# Substitutions in a minibinder against LcrH/SycD

The target is the bacterial type III secretion low calcium response chaperone LcrH/SycD.

Target sequence: MAALDPDDPKDEAKLDTLLQRWADGKATLRDVRGYSDEELYAIAKTAYYFFYQGRVSEARTLFQGLYAVNPTDAYFAKALGVVEMAAGNGQGALAAFDVAAKLTPHDPSVYVGRAEVKLAMGQKPQALEDLRRAAAMQPGDDPVVRKAAAMISALSRR

Starting binder sequence: MSILKKLSKKKTMTVSELEDYMEEIKKSGTNNPIDLIALLGKINKNIPNEEEQLKLLKKFLRKFR

Predicted starting complex, target first:
Amino acid sequence: MAALDPDDPKDEAKLDTLLQRWADGKATLRDVRGYSDEELYAIAKTAYYFFYQGRVSEARTLFQGLYAVNPTDAYFAKALGVVEMAAGNGQGALAAFDVAAKLTPHDPSVYVGRAEVKLAMGQKPQALEDLRRAAAMQPGDDPVVRKAAAMISALSRR
Amino acid sequence: MSILKKLSKKKTMTVSELEDYMEEIKKSGTNNPIDLIALLGKINKNIPNEEEQLKLLKKFLRKFR
Repeated sequence: MAALDPDDPKDEAKLDTLLQRWADGKATLRDVRGYSDEELYAIAKTAYYFFYQGRVSEARTLFQGLYAVNPTDAYFAKALGVVEMAAGNGQGALAAFDVAAKLTPHDPSVYVGRAEVKLAMGQKPQALEDLRRAAAMQPGDDPVVRKAAAMISALSRR
Repeated sequence: MSILKKLSKKKTMTVSELEDYMEEIKKSGTNNPIDLIALLGKINKNIPNEEEQLKLLKKFLRKFR
């Protein structure tokens, strides 16, 4: 979308349309505020730094914002799932991984991550479904694909 | 305490509280992109009424151009 001036009356209808689509999770704010990919990914690095220092609430707040700016970026959706799970928000983590799975349906790490949330929530059959999907992906020697297969084996010996 | 830390400590936020944080960021003169991104996340996640959310987002966009 072309750059919008929020103070220009001629752009008011375009701004209203963009904001409605943003509220629906279907548009980005990058063109209105001028966020570059470089700036967004630098903030994402900072958020991961906080996460690995144990500052989960700060990391969560930043990934919520990154996702809000660009809800069509699979990396932000997946990262949000990880930090929501670490923050103890299983429902928020599932919602974020659901978005990531729609954006990158062939990324086995999304399905392994979603399965881990489902296991933590006591949803073993649903977790196994995700793990089987990841374990069936190519290439079969992908470490994440092999991890999914190992998790299925471990859960089956019960 | 940084604005990121203050926003991260609260589970719920009202429109009035978020407007106060916008004024705090504006008075600082820094327009720190970390604080602005954090604030956008709170608008998205903590304002369930869509009309109020969109009004607050418009205010944000006008204030931090």

All structures and outcomes here are computed predictions, which real binding may not follow.

## I37W, L57F, R62K and F64E

Do these substitutions favour binding? They are predicted to disfavour it strongly, leaving no reliable pose. In the starting binder, the first parent sequence, I37 sits against target Y35, I43, G65 and L66. Tryptophan may be too bulky there, though no substitution is tested alone.

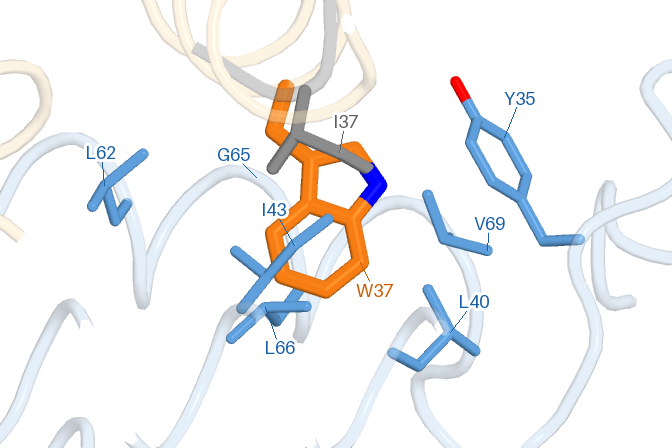
I37W overlaid on the parent's pose near target Y35, I43 and L66, with the old side chain gray, the new one orange and target residues blue. In every panel, a dashed line is a polar contact in that particular model; the text counts only contacts that most of the models share.

## K5R, A38V, K58T and R62K

How does this mutant compare with the parent sequence? Its predicted affinity falls far short, with no dependable pose. Binder K58 forms salt bridges with target E12 and D16, which short, uncharged threonine cannot replace. That loss may contribute.

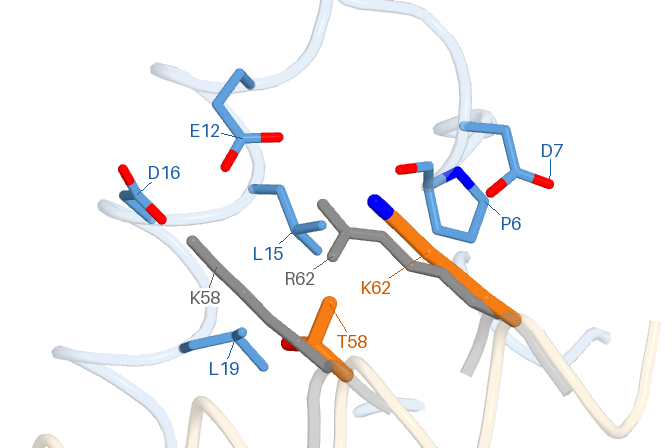
K58T and R62K overlaid on the parent's pose near target E12 and D16.

## I43E and E50L

Is this pair likely to strengthen binding? No, it probably weakens it greatly, and placement becomes uncertain. Leucine forfeits binder E50's hydrogen bond to target Q20. Binder I43 has no steady target contact, so a charge there might instead disturb the fold.

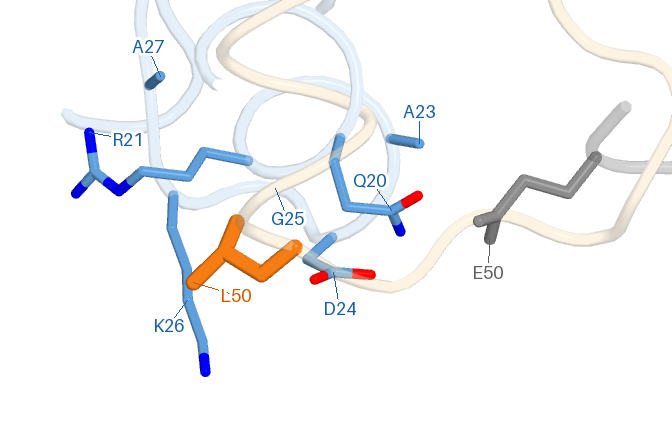
E50L overlaid on the parent's pose near target Q20, A23 and D24.

## L4I, I37H, L57A and L61D

Do these substitutions help or hinder binding? They are predicted to hinder it severely, with no convincing pose. All four alter nonpolar binder contacts. Alanine plausibly leaves a gap against target L19, W22 and L29, while aspartate brings charge toward target P6 and V32.

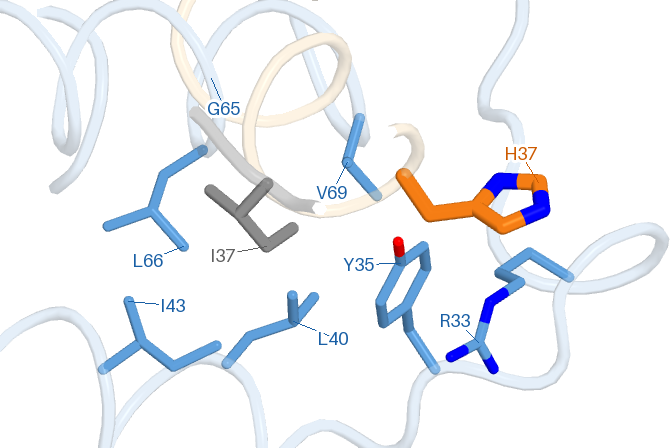
I37H overlaid on the parent's pose near target Y35, I43 and L66.

## K5E

How does K5E measure up in affinity? It is predicted to outperform the parent sequence and replaces it. In binder helix 1, K5 only grazes target E58, whereas E5 forms a salt bridge with target R55. That pairing apparently outweighs the nearby like charge of E58 and two lost contacts with target P6.

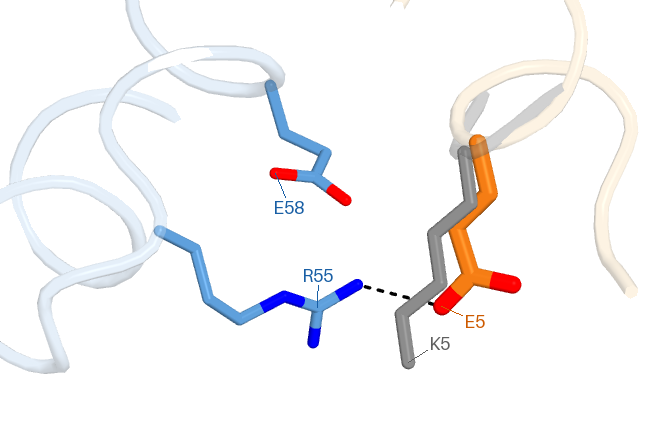
K5E beside target R55 and E58.

## I37V and L57F

Should this pair strengthen binding? No, it is probably neutral and is not kept. The smaller binder V37 retains isoleucine's partners, and F57 holds target W22 and L29 while losing L19. Both sites seem to tolerate some change in nonpolar shape.

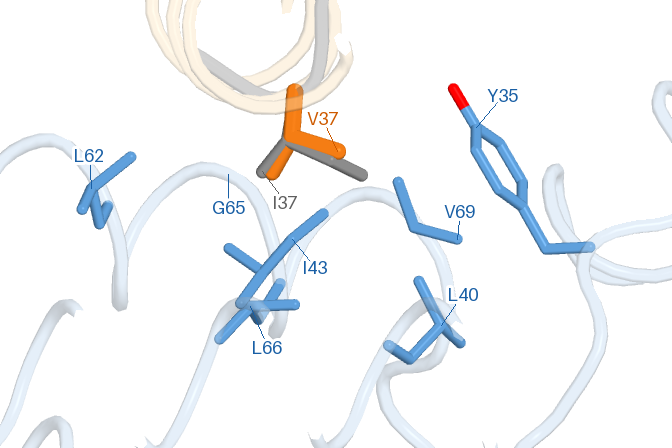
I37V among target Y35, I43, G65 and L66.

## E50I and R65F

Does this pair favour binding? It is predicted to disfavour it strongly. Binder position 50 touches little either way. At the binder's tail, R65 hydrogen-bonds to target L4's backbone and lies against D5 and P6. F65 shifts to target R33 and Y35, and binder F64 loses its backbone hydrogen bond to R33, so the rearranged tail may be responsible.

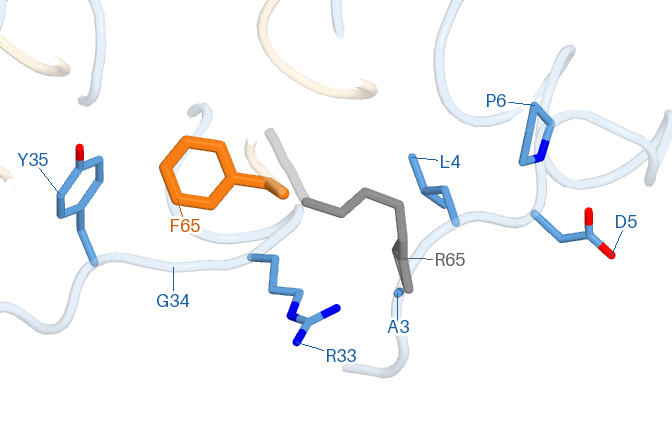
R65F with target L4, D5, P6, R33 and Y35.

## I34E

How does I34E compare with the parent sequence? Its predicted affinity is far lower, with no trustworthy pose. In binder helix 3, I34 rests on target I43, T46 and L62. This parent may depend on that packing, which a charged side chain could disrupt.

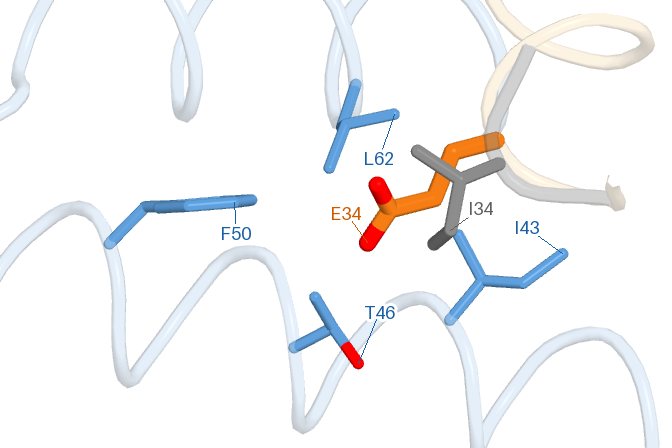
I34E overlaid on the parent's pose near target I43, T46 and L62.

## K42R

Is K42R likely to strengthen binding? No, it is probably neutral and is set aside. Binder K42 brushes target T61, and arginine brushes Q64. Keeping the charge at this peripheral site seems to matter little, although binder L57 loses contact with target L19.

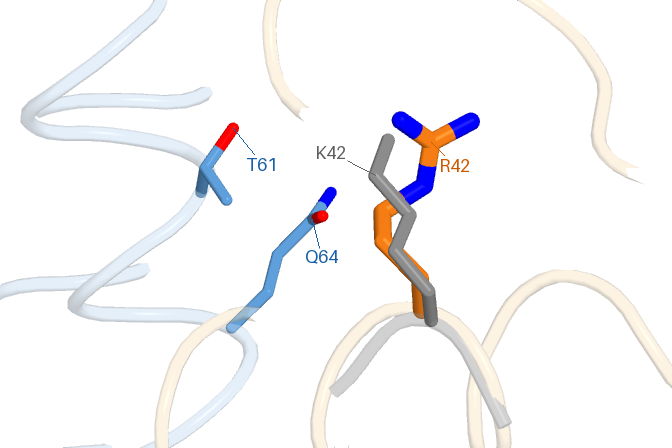
K42R near target T61 and Q64.

## N44W, Q53I, L61I and R65M

Do these substitutions help or hinder binding? They are predicted to hinder it. Binder W44 extends beyond target A68 to W22, Q64, Y67 and L80. However, M65 leaves target L4, D5 and P6 for R33 and Y35, and binder F64 again loses its hydrogen bond. The resemblance to R65F suggests that arginine helps position the tail.

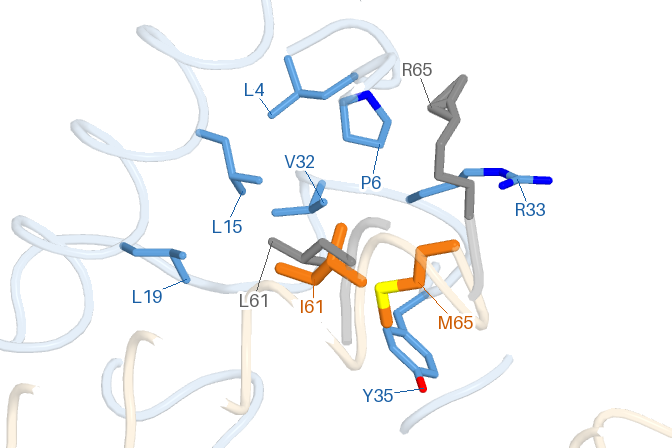
R65M and L61I near target L15, V32, R33 and Y35.

## I37V, A38G, K58R and F60W

How does this mutant's affinity compare? It is predicted to fall far below the parent's, with no reliable pose. I37V was tolerated earlier, pointing toward the other changes. Glycine may loosen binder helix 3, or arginine may fit target E12 and D16 less well than K58.

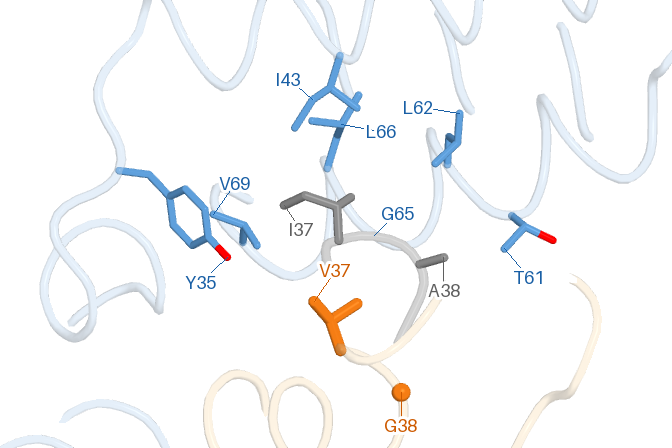
I37V and A38G overlaid on the parent's pose near target Y35, T61 and L62.

## I34F and K59E

Is this pair likely to strengthen binding? Yes, probably, and it becomes the parent sequence. Binder F34 meets the same target I43, T46 and L62 as isoleucine, perhaps covering them more fully. Binder position 59 has no steady contact before or after, so the contacts cannot assign the credit.

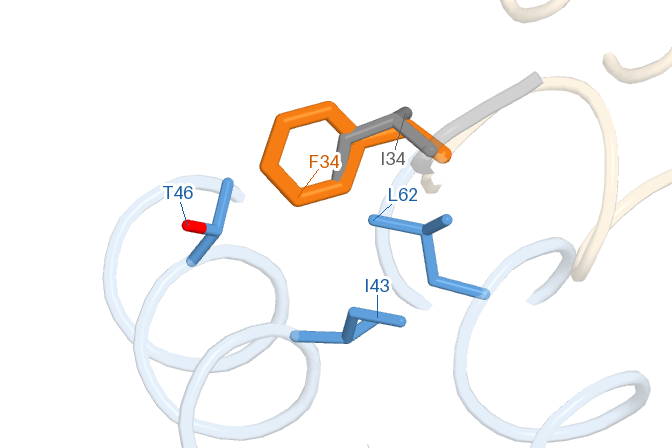
I34F against target I43, T46 and L62.

## N44V, E50I, E52D and L57I

Do these substitutions favour binding? They are predicted to, and all are carried forward. Binder V44 adds target W22 to asparagine's contact with A68, and I50 settles on W22 and A23, where glutamate only skimmed A23. Binder I57 keeps leucine's partners, while position 52 stays off the interface. More nonpolar cover around target W22 may explain the gain.

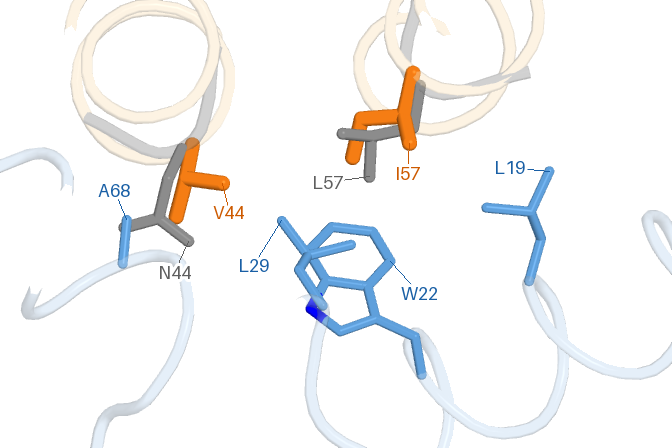
L57I and N44V around target L19, W22, L29 and A68.

## L54I

How does L54I compare with the parent sequence? Predicted affinity matches closely, so the parent stays. In binder helix 4, isoleucine keeps target L19 and W22 but loses A23, and binder K58 slips off target L15. These contacts appear dispensable here.

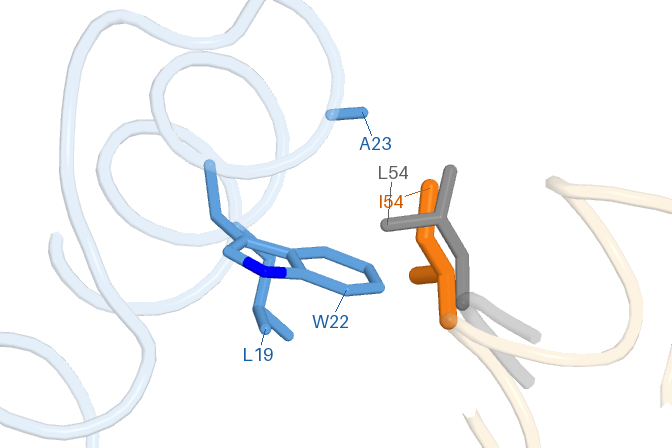
L54I beside target L19, W22 and A23.

## V44P, K45R, L54W and L61H

Should this mutant bind more strongly? No, it is probably neutral and is not kept. Binder P44 and W54 both lose target W22. Meanwhile, binder R45 reaches target Q64, H61 hydrogen-bonds to target R33 and the L4 backbone, and binder R65 pairs with target D5. Polar gains may offset lost packing.

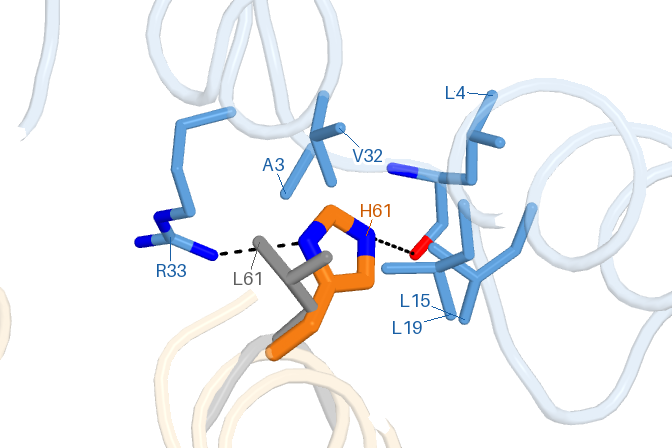
L61H near target L4, L15 and R33.

## L4F, K42H, I50D and I57L

Do these substitutions help or hinder binding? Neither is predicted, and the parent stays. Binder F4 retains target F50, E58, T61 and L62, L57 keeps isoleucine's partners, and H42 remains peripheral. Binder D50 gives up target W22 and A23, suggesting that I50's packing is not essential.

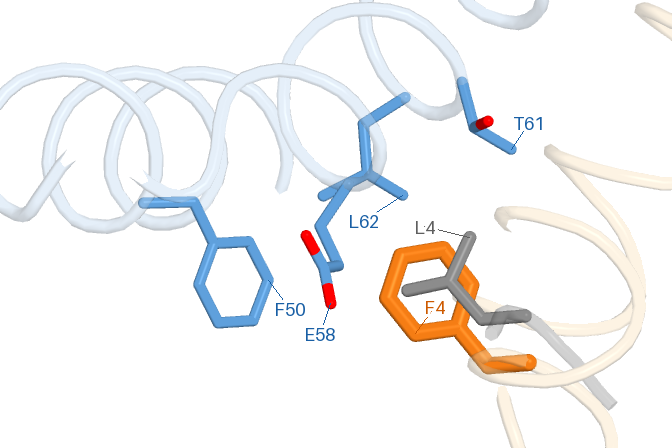
L4F against target F50, E58, T61 and L62.

## L36A, A38F, K42R and F60Y

How does this mutant measure up? Its predicted affinity falls far short of the parent's. Binder F38 gains packing on target T61, and Y60 hydrogen-bonds to target R33. Yet binder L61 and F64 lose R33, and binder L40 trades target Y35 for R33. This rearrangement may cost more than it adds.

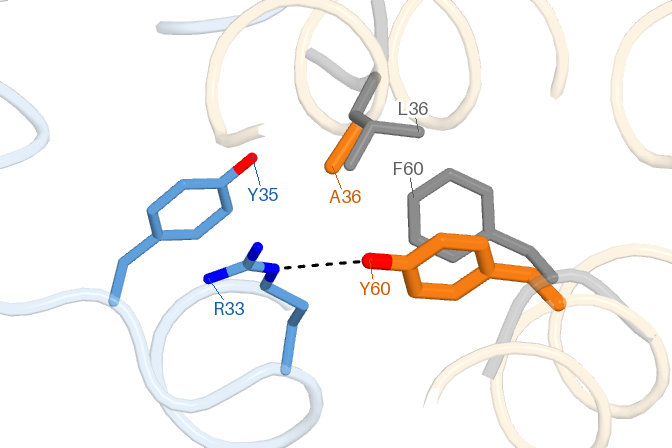
F60Y and L36A near target R33 and Y35.

## F34E and K55Y

Is this pair likely to strengthen binding? No, it is probably neutral and is not adopted. Binder E34 loses target I43 but keeps L62 and hydrogen-bonds to T46, while binder P33 takes up I43. Binder position 55 makes no steady contact. These compensations, or the improved parent, may explain the contrast with I34E.

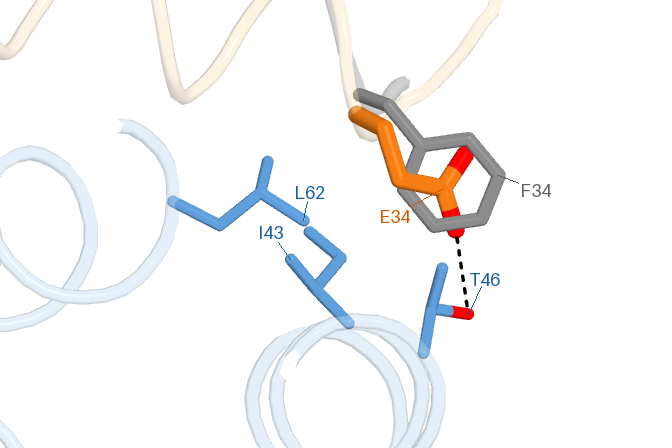
F34E near target I43, T46 and L62.

## What the predictions favour

The best design carries K5E, I34F, N44V, E50I, E52D, L57I and K59E. It is predicted to bind far better than the start, with a confidently modelled interface.

Final binder sequence: MSILEKLSKKKTMTVSELEDYMEEIKKSGTNNPFDLIALLGKIVKNIPNIEDQLKLIKEFLRKFR

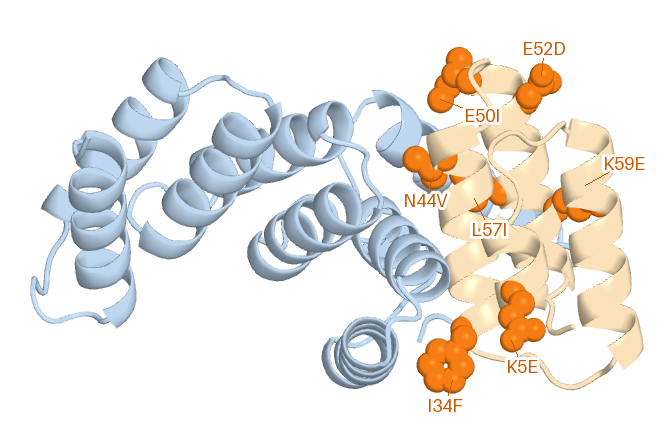
The final complex, with the target pale blue, the binder pale orange and side chains changed from the start as orange spheres.

The predictions favour nonpolar side chains on two target patches. Binder L4, F34, I37 and L40 cover the one around target Y35, I43, F50 and L62, while binder V44, I50, L54 and I57 surround target L19, W22 and L29. Binder positions 4, 37, 54 and 57 tolerate some nonpolar alternatives.

Complementary charges flank this packing. An acid at binder position 5, facing target R55, is the only gain isolated by a single substitution. Binder K58 and R62 meet target E12, with K58 also reaching D16.

The predictions argue against replacing binder K58 or R65, or disturbing F64's backbone hydrogen bond to target R33. They also caution against tryptophan or histidine at binder position 37, though all these warnings come from combined substitutions. An acid at binder position 34 is risky, tolerated only in a later background.